# Antibody Fv mutants against a helix-turn-helix transcriptional regulator

The target is a helix-turn-helix transcriptional regulator from a Candidatus Fermentithermobacillaceae bacterium.

Target sequence: MNRFSPSRLRTALQKSGMNQAELAGKMGVSRAALSRILRGLRSPNSRFIAALKRGFPNLPMEYFFEIRPPKEERPGRK

Starting Fv, with VH and VL each numbered sequentially: VH: EVQLVESGGGLVQPGGSLRLSCAASEFTFSSYDMSWVRQAPGKGLEWVSVIFKDGFPLYADSVKGRFTISRDSSKNTLYLQMNSLRAEDTAVYYCARDTFFNPLDYWGQGTLVTVSS VL: DIQMTQPPSPLFASVGDRVTITCRASQSIYKSLAWYQQKPGKAPKLLIYKASNLHSGVPSRFSGSGSETEFTLTISSLQPDDFATYYCQQQNFFYYTFGQGTKVEIK

Computed backbone of the complex, before any changes:
């Protein structure tokens, strides 16, 4: 199951040279929402995920999600 | 100091395959993104591919689908598998370390790939 | 993709000259630009990152400026060691694009 990665979003922001306010403006999202998602305090909704394309038009969307290997076991998984 | 040593270049026919290696030392390999950059004889620099420290790869459009970048942190080695080679892939191939602030801050000396009949 | 345009090569100059090399991006890259120096038979060396920051060990006669789409590398007083080819490279995204290079040759 693929999960959104705040750390990959932080890396993309850092490599772009934008600050959070600039990225929020480019994405069309509030600075507060971006800050919480960057810190992992809030999961992105579908509008935020769609907005990532405006912020980073040259990145494949898959970059922002962890690709999990086929799972054998984790505690509590069956 | 950071050392990057490329190997595996040579002469190959169009349609052939070649695997390049880049041996890294004197830094924590697993903490850095790594890129391949090529330079055709007498021409400028062309970025080929990057692999992030978490293993996520990106490719230039000119090589997408034909080249595969990979890394093995247990061997401190970066790889480039090149398939379906064309004459326009002829170049010196450099590996380079990518950093948070200083992109491509250290380069190897390169390895020559020649694709010709 | 973002195209990076440098002036035609070669650029002729004499030791002691102030040399200015420009680089234009086809769309805004903010300040995400690097400059590299390359001599024949050698790998490129990083000079400037994020448009204006001098990489460790680079002589202070090198400086960079600019933002958005227009960038400049300046050599304040050209030295014999500075005859080389200079490439700009955009850092804005993970897809790096280089300019075609500007060769600085002795006048």
């Amino acid at each position: 199951m693929n999960r959104f990665s705040p750390s990959r979003l932080r890396t993309a922001l850092q490599k772009s040279g934008m600050n959070q306010a600039e990225l929020a403006g480019k994405m069309g999202v509030s600075r507060a929402a971006l800050s919480r998602i960057l810190r992992g305090l809030r999961s992105p909704n579908s509008r935020f995920i769609a907005a990532l394309k405006r912020g980073f038009p040259n990145l494949p969307m898959e970059y922002f999600f962890e690709i999990r290997p086929p799972k054998e076991e984790r505690p509590g998984r069956k | 100091e950071v050392q990057l040593v490329e190997s595996g270049g040579g002469l190959v026919q169009p349609g052939g395959s070649l695997r390049l290696s880049c041996a890294a030392s004197e830094f924590t390999f697993s903490s850095y993104d790594m890129s391949w950059v090529r330079q055709a004889p007498g021409k400028g620099l062309e970025w080929v591919s990057v692999i992030f420290k978490d293993g996520f790869p990106l490719y230039a459009d000119s090589v997408k689908g034909r080249f595969t970048i990979s890394r093995d942190s247990s061997k401190n080695t970066l790889y480039l598998q090149m398939n379906s080679l064309r004459a326009e892939d002829t170049a010196v191939y450099y590996c380079a370390r990518d950093t948070f602030f200083n992109p491509l801050d250290y380069w190897g000396q390169g390895t020559l790939v020649t694709v010709s009949s | 993709d973002i195209q990076m345009t440098q002036p035609p090569s070669p650029l002729f100059a004499s030791v002691g000259d102030r040399v200015t090399i420009t680089c234009r991006a086809s769309q805004s890259i903010y300040k995400s630009l690097a400059w590299y120096q390359q001599k024949p038979g050698k790998a490129p060396k990083l000079l400037i990152y994020k448009a204006s920051n001098l990489h460790s060990g680079v002589p202070s006669r090198f400086s960079g400026s600019g933002s958005e789409t227009e960038f400049t590398l300046t050599i304040s007083s050209l030295q014999p060691d500075d005859f080389a080819t200079y490439y700009c490279q955009q850092q804005n995204f993970f897809y790096y694009t280089f300019g075609q290079g500007t060769k600085v040759e002795i006048k």

All structures and binding outcomes are computer predictions, not measurements.

## CDR-H2 and CDR-L3

The first mutant is VH p.Asp54Gly + VL p.Tyr95Phe. In the parent sequence, VH Asp54 forms a salt bridge with target Arg8, and VL Tyr95 rests against target Asn58. Introduced into the binder, the pair lowers predicted affinity. The mutant cannot be placed reliably on the target. Loss of either the carboxylate or the hydroxyl could be responsible.

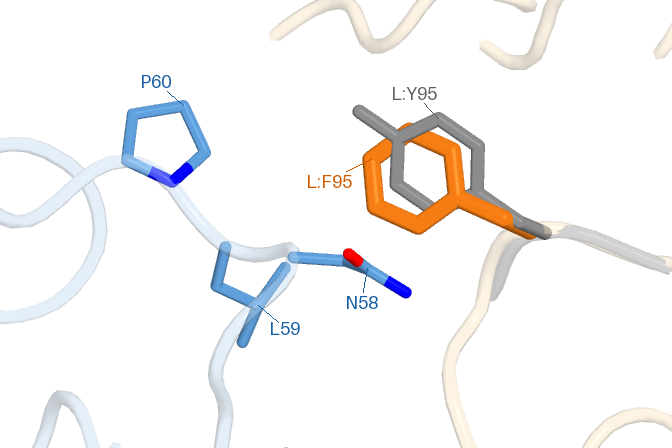
VL p.Tyr95Phe near target Asn58, Leu59 and Pro60, with the old side chain gray, the new one orange and target residues blue. In every panel, a dashed line is a polar contact in that particular model; the text goes by what most predictions agree on, which may be fewer bonds.

VH p.Phe56Ile + VL p.Phe94Tyr alters two aromatic residues. VH Phe56 lies against target Pro60, Glu62 and Tyr63, and VL Phe94 against target Ala12, Leu59 and Tyr63. With these mutations, the modelled association seems to deteriorate. No dependable binding geometry emerges. Isoleucine may cover too little surface, or the added hydroxyl may suit a nonpolar site poorly.

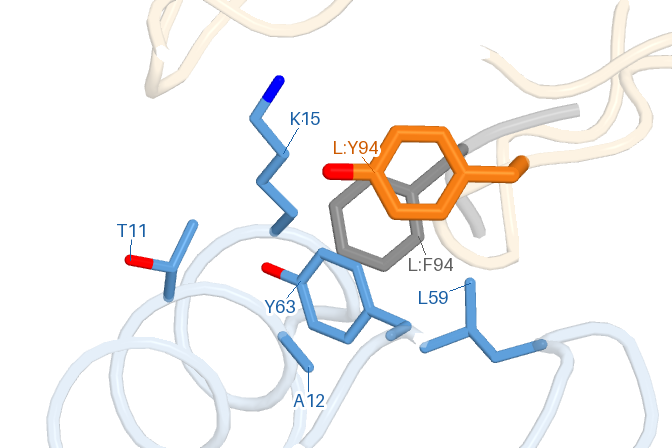
VL p.Phe94Tyr near target Ala12, Leu59 and Tyr63.

## CDR-L1

VL p.Ser32Glu replaces a serine that hydrogen-bonds to the backbone of target Ser16. In the model, the mutation appears to compromise binding, and the position of the Fv becomes uncertain. The target helix ends here and probably exposes backbone carbonyls, to which a carboxylate cannot donate hydrogen bonds.

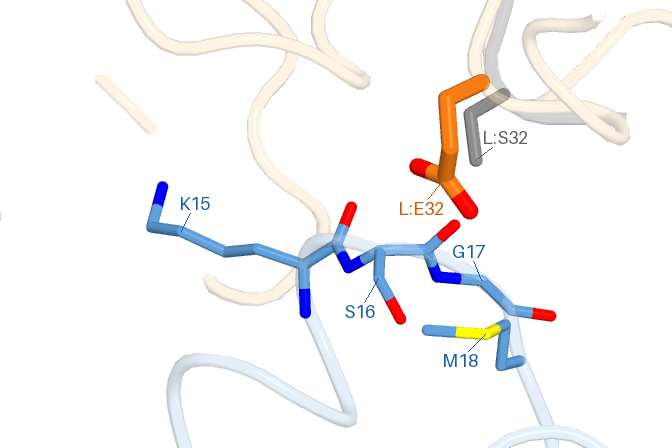
VL p.Ser32Glu laid onto the parent's pose, beside target Lys15, Ser16 and Gly17.

VL p.Tyr30Trp + p.Ser32Leu changes the same serine along with VL Tyr30, which contacts target Glu22. Should both mutations be made, recognition of the target is expected to deteriorate. The resulting arrangement is too uncertain to assign contacts. Leucine cannot replace the serine's hydrogen bond and tryptophan may fit poorly, but their effects are not separated.

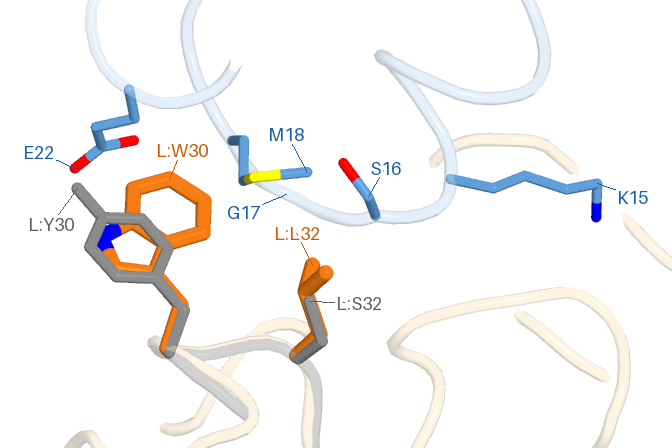
VL p.Tyr30Trp + p.Ser32Leu laid onto the parent's pose, beside target Ser16, Gly17, Met18 and Glu22.

## CDR-H3 and CDR-H2

VH p.Phe100His exchanges the CDR-H3 ring that leans on target Gln14. Computed binding is essentially unaltered. The histidine contacts target Lys15 instead, and VL Tyr95 loses contact with target Asn58. A phenyl ring thus seems dispensable here, and the parent sequence is retained.

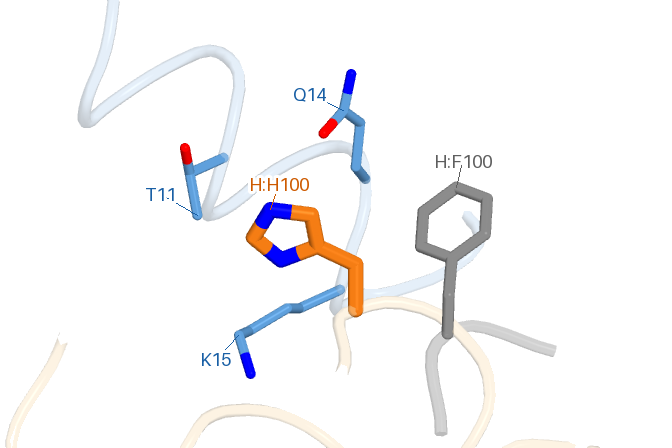
VH p.Phe100His near target Thr11, Gln14 and Lys15.

VH p.Phe52Met + p.Phe100Ile replaces that ring and VH Phe52, which touches target Tyr63. The pair is predicted to stabilize binding, and the mutant becomes the parent sequence. VH Met52 keeps the Tyr63 contact, while VH Ile100 reaches both target Thr11 and Gln14. Elsewhere, the VH Thr99 backbone hydrogen-bonds to target Lys15, VL Asn92 meets target Ser16, and VL Tyr95 bonds to the backbone of target Asn58. The aliphatic side chains may let the loops settle closer, although neither can be credited alone.

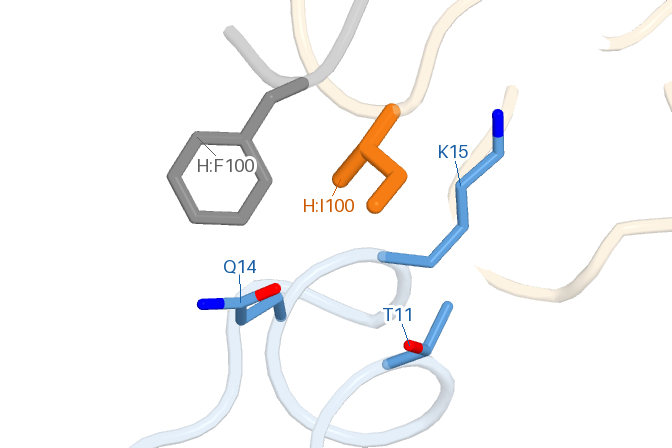
VH p.Phe100Ile near target Thr11, Gln14 and Lys15.

## VL and the target turn around Gly17

VL p.Tyr30Ile removes a ring that now spans target Gly17, Met18 and Glu22. Introduced into the binder, it leaves predicted affinity about the same and is not carried forward. Isoleucine touches only Met18, and VL Asn92 no longer lies against target Ser16. Nonpolar contact with the methionine may supply much of what this position contributes.

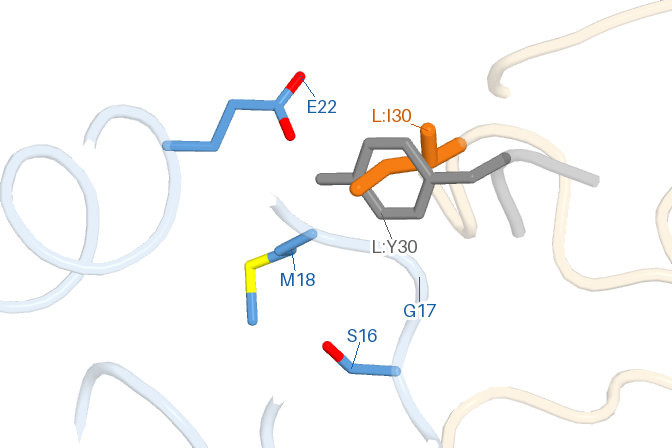
VL p.Tyr30Ile near target Gly17, Met18 and Glu22.

VL p.Asn92Thr alters a CDR-L3 residue that rests on target Ser16 and hydrogen-bonds to its backbone. With this mutation, the modelled association seems to improve, and it joins the parent sequence. Threonine stays against Ser16 and forms a main-chain to main-chain hydrogen bond with it, while VL Lys50 gains a bond to the backbone of target Lys15. The compact, branched side chain may steady the loop in this position.

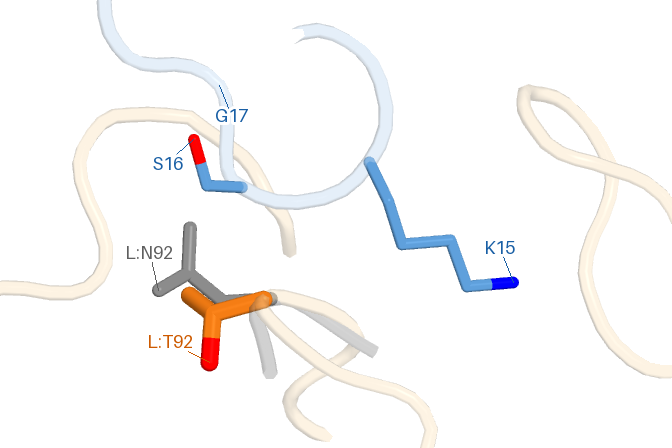
VL p.Asn92Thr near target Lys15, Ser16 and Gly17.

VL p.Ser32Arg returns to the CDR-L1 serine, which in the current parent bonds to the backbone of target Lys15, Ser16 and Gly17. The mutation appears to boost predicted binding and is carried forward. Arginine hydrogen-bonds to the backbone of target Gln14 and Lys15 and lies along Lys15, Ser16 and Gly17. The VL Lys50 bond disappears, and VH Leu58 gains contact with target Leu59. A positively charged donor plausibly caps the carbonyls at the helix end, which neither glutamate nor leucine could do.

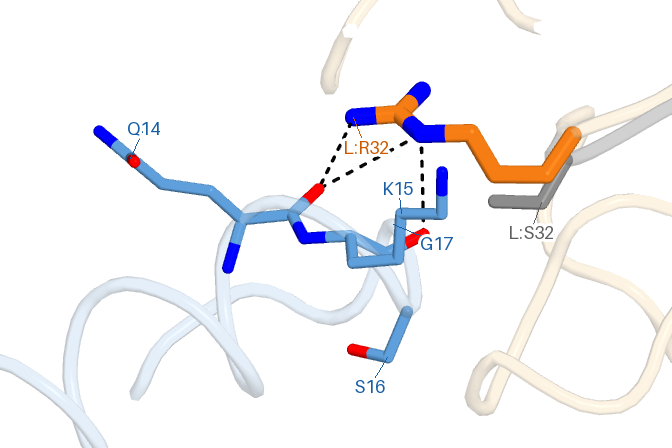
VL p.Ser32Arg near target Gln14, Lys15, Ser16 and Gly17.

## CDR-H2 at target Arg8 and Pro60

VH p.Asp54Asn neutralizes the salt-bridge partner of target Arg8. Should it be made, recognition of the target is expected to deteriorate. Asparagine only grazes Arg8, and contacts are lost between VH Ile100 and target Thr11 and between VL Tyr95 and target Leu59. Because the two side chains are similar in size, the charge probably matters, consistent with the earlier glycine-containing mutant.

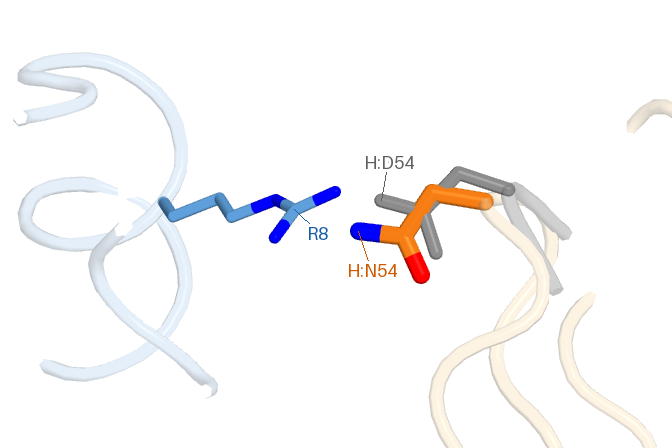
VH p.Asp54Asn near target Arg8.

VH p.Phe56Val shortens the side chain that covers target Pro60, Glu62 and Tyr63. Computed binding is much weaker, and the Fv has no well-defined placement. Valine probably cannot span the surface that the flat ring covers, a shortfall that may also apply to the earlier isoleucine.

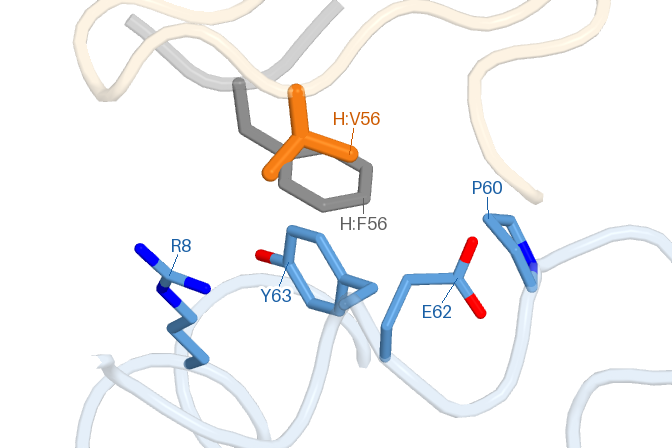
VH p.Phe56Val near target Arg8, Pro60, Glu62 and Tyr63.

## Loops facing target residues 16–18 and 58–60

VL p.Thr92Asp puts a charge on the residue that sits against target Ser16. It is predicted to be strongly destabilizing for binding. Aspartate hydrogen-bonds to target Asn58 instead. VL Arg32 loses its bonds to the target Gln14 and Lys15 backbone and its Gly17 contact, bonding to the Ser16 backbone in their place, while VL Gln91 bonds to the Lys15 backbone. The new bonds apparently do not compensate for disturbing the helix cap.

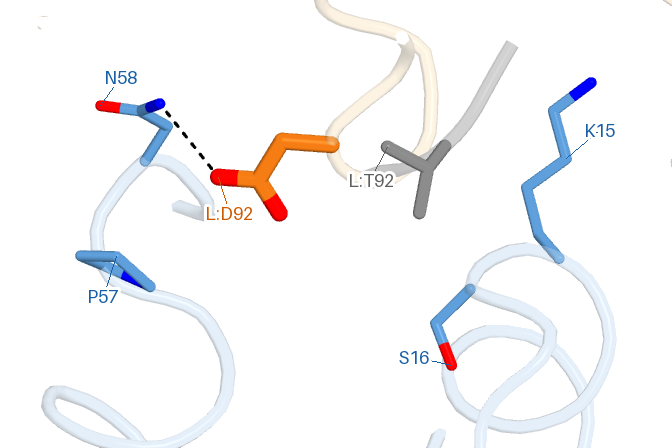
VL p.Thr92Asp near target Ser16 and Asn58.

VL p.Tyr30Asn places a small polar residue where the ring covers target Gly17, Met18 and Glu22. Introduced into the binder, it sharply reduces predicted affinity. Asparagine bonds to the Gly17 backbone, but VL Tyr95 loses its target Asn58 hydrogen bond and Leu59 contact. Given that isoleucine is tolerated, nonpolar cover of Met18 seems worth more than this hydrogen bond.

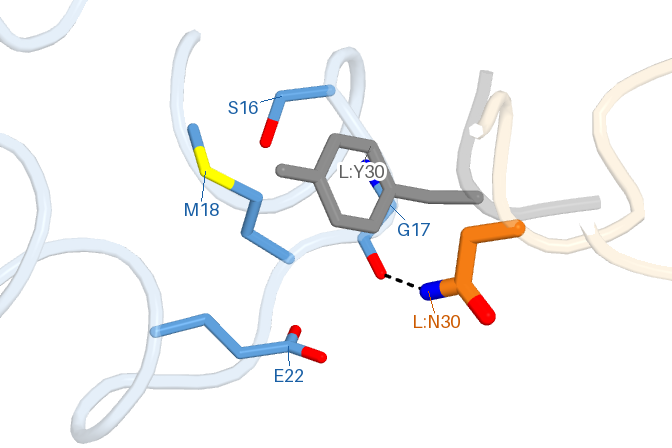
VL p.Tyr30Asn near target Gly17, Met18 and Glu22.

VH p.Leu58Gln changes a CDR-H2 residue that nestles against target Leu59 and Pro60. With this mutation, the modelled association seems to deteriorate severely. No trustworthy complex is obtained. An amide is probably a poor partner for these two nonpolar side chains.

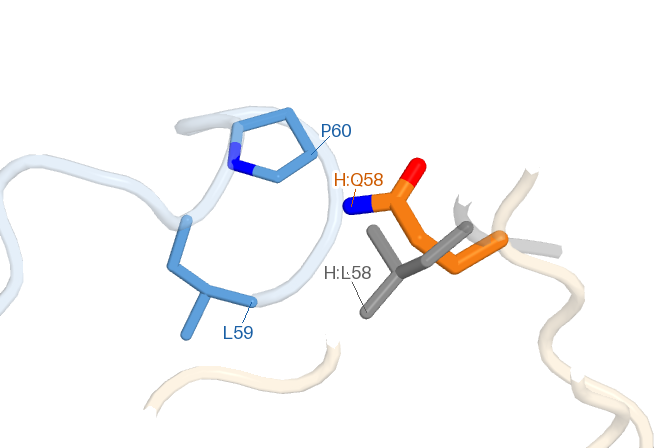
VH p.Leu58Gln near target Leu59 and Pro60.

## CDR-L3 and CDR-H3 around target Lys15

VL p.Gln91Arg replaces a glutamine in marginal contact with target Lys15. In the model, it appears to compromise binding. Arginine brings a positive charge close to the lysine, so repulsion is a likely cause. Lys15 gains a salt bridge with VH Asp33 but loses its bond to the VH Thr99 backbone. The VH Ile100 contact with target Thr11 and the VL Tyr95 bond to target Asn58 also disappear.

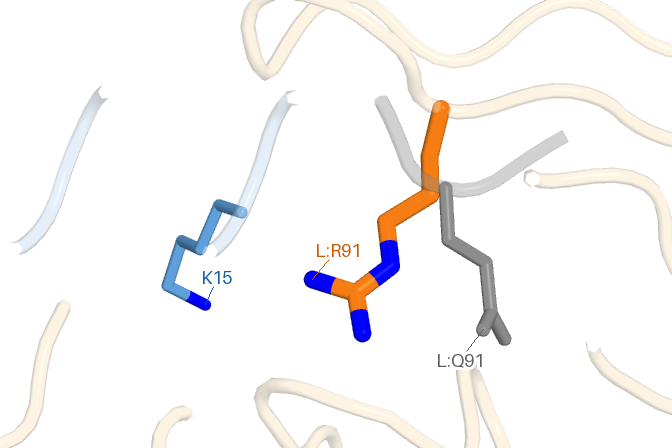
VL p.Gln91Arg near target Lys15.

VH p.Pro103Arg + VL p.Tyr96Phe alters two more neighbors of target Lys15. VH Pro103 just brushes the lysine, while VL Tyr96 lies against it and hydrogen-bonds to it. Should both mutations be made, recognition is expected to deteriorate greatly. Neither new residue holds a consistent target contact. Although VH Asp33 pairs with Lys15, VL Arg32 loses its bond to that residue's backbone, VH Ile100 leaves target Thr11, and VL Tyr30 leaves target Gly17. The missing hydroxyl, the added charge or a looser CDR-H3 could each contribute.

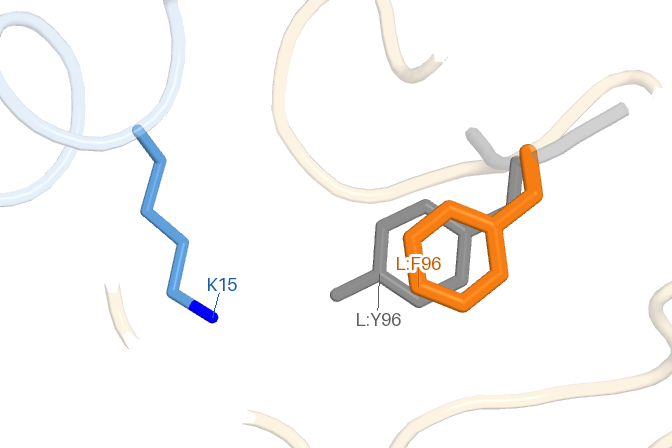
VL p.Tyr96Phe near target Lys15.

VL p.Phe93Asn removes a ring that contacts target Ser16, Met18 and Phe56. Computed binding is tighter, and the mutant becomes the parent sequence. Asparagine only skims target Lys15 and Asn58, and Lys15 loses both a salt bridge with VH Asp98 and its bond to the VH Thr99 backbone. These contacts do not explain the gain.

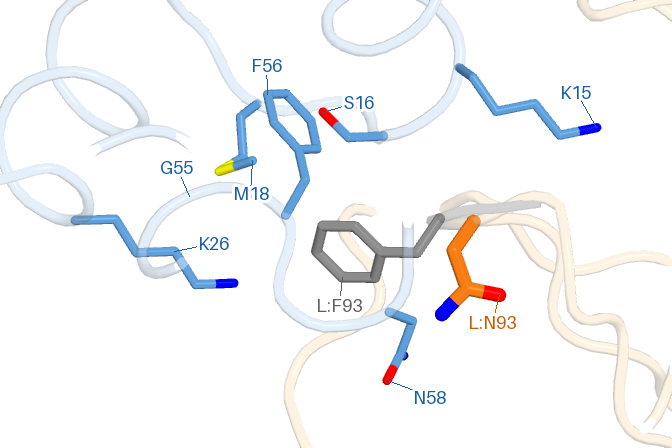
VL p.Phe93Asn near target Lys15, Ser16, Met18, Phe56 and Asn58.

## The resulting Fv

The best design carries VH p.Phe52Met + p.Phe100Ile and VL p.Ser32Arg + p.Asn92Thr + p.Phe93Asn. It is predicted to bind far better than the starting Fv, with a confidently modelled interface.

Final sequence: VH: EVQLVESGGGLVQPGGSLRLSCAASEFTFSSYDMSWVRQAPGKGLEWVSVIMKDGFPLYADSVKGRFTISRDSSKNTLYLQMNSLRAEDTAVYYCARDTIFNPLDYWGQGTLVTVSS VL: DIQMTQPPSPLFASVGDRVTITCRASQSIYKRLAWYQQKPGKAPKLLIYKASNLHSGVPSRFSGSGSETEFTLTISSLQPDDFATYYCQQQTNFYYTFGQGTKVEIK

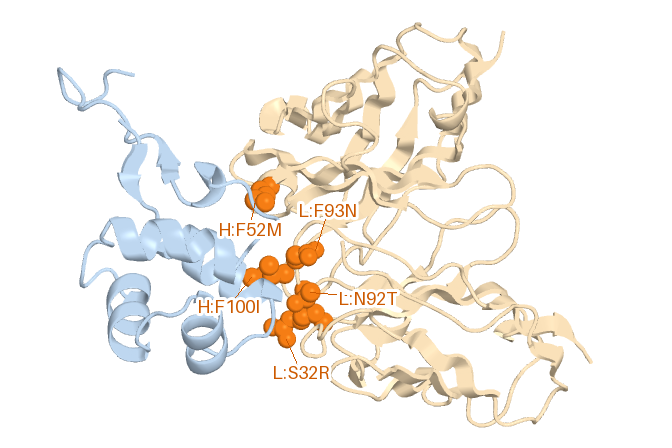
The final complex, with the target pale blue, the binder pale orange and side chains that differ from the start as orange spheres.

## What the target favors

At the helix end and turn formed by target Gln14 to Gly17, the predictions favor hydrogen bonds to the backbone, supplied by arginine at VL 32 and a compact threonine at VL 92. Acidic residues are disfavored at both positions. Target Lys15 is held by VL Tyr96, whose hydroxyl is probably worth keeping, and a positive charge beside it at VL 91 is best avoided. VH Ile100 lies against target Gln14 and Lys15, while target Met18 favors nonpolar cover from tyrosine or isoleucine at VL 30.

On the patch formed by target Leu59, Pro60 and Tyr63, the predictions favor an aromatic ring at VH 56 and a nonpolar residue at VH 58. VH Met52, VL Phe94 and VL Tyr95 complete this surface, although none is tested alone. Target Arg8 favors the negative charge of VH Asp54, despite the proximity of target Glu66. Shortening VH 56 or placing an amide at VH 58 or VL 30 carries a large predicted cost. Not every ring is needed, however: at VL 93, the predictions prefer asparagine despite its fewer contacts.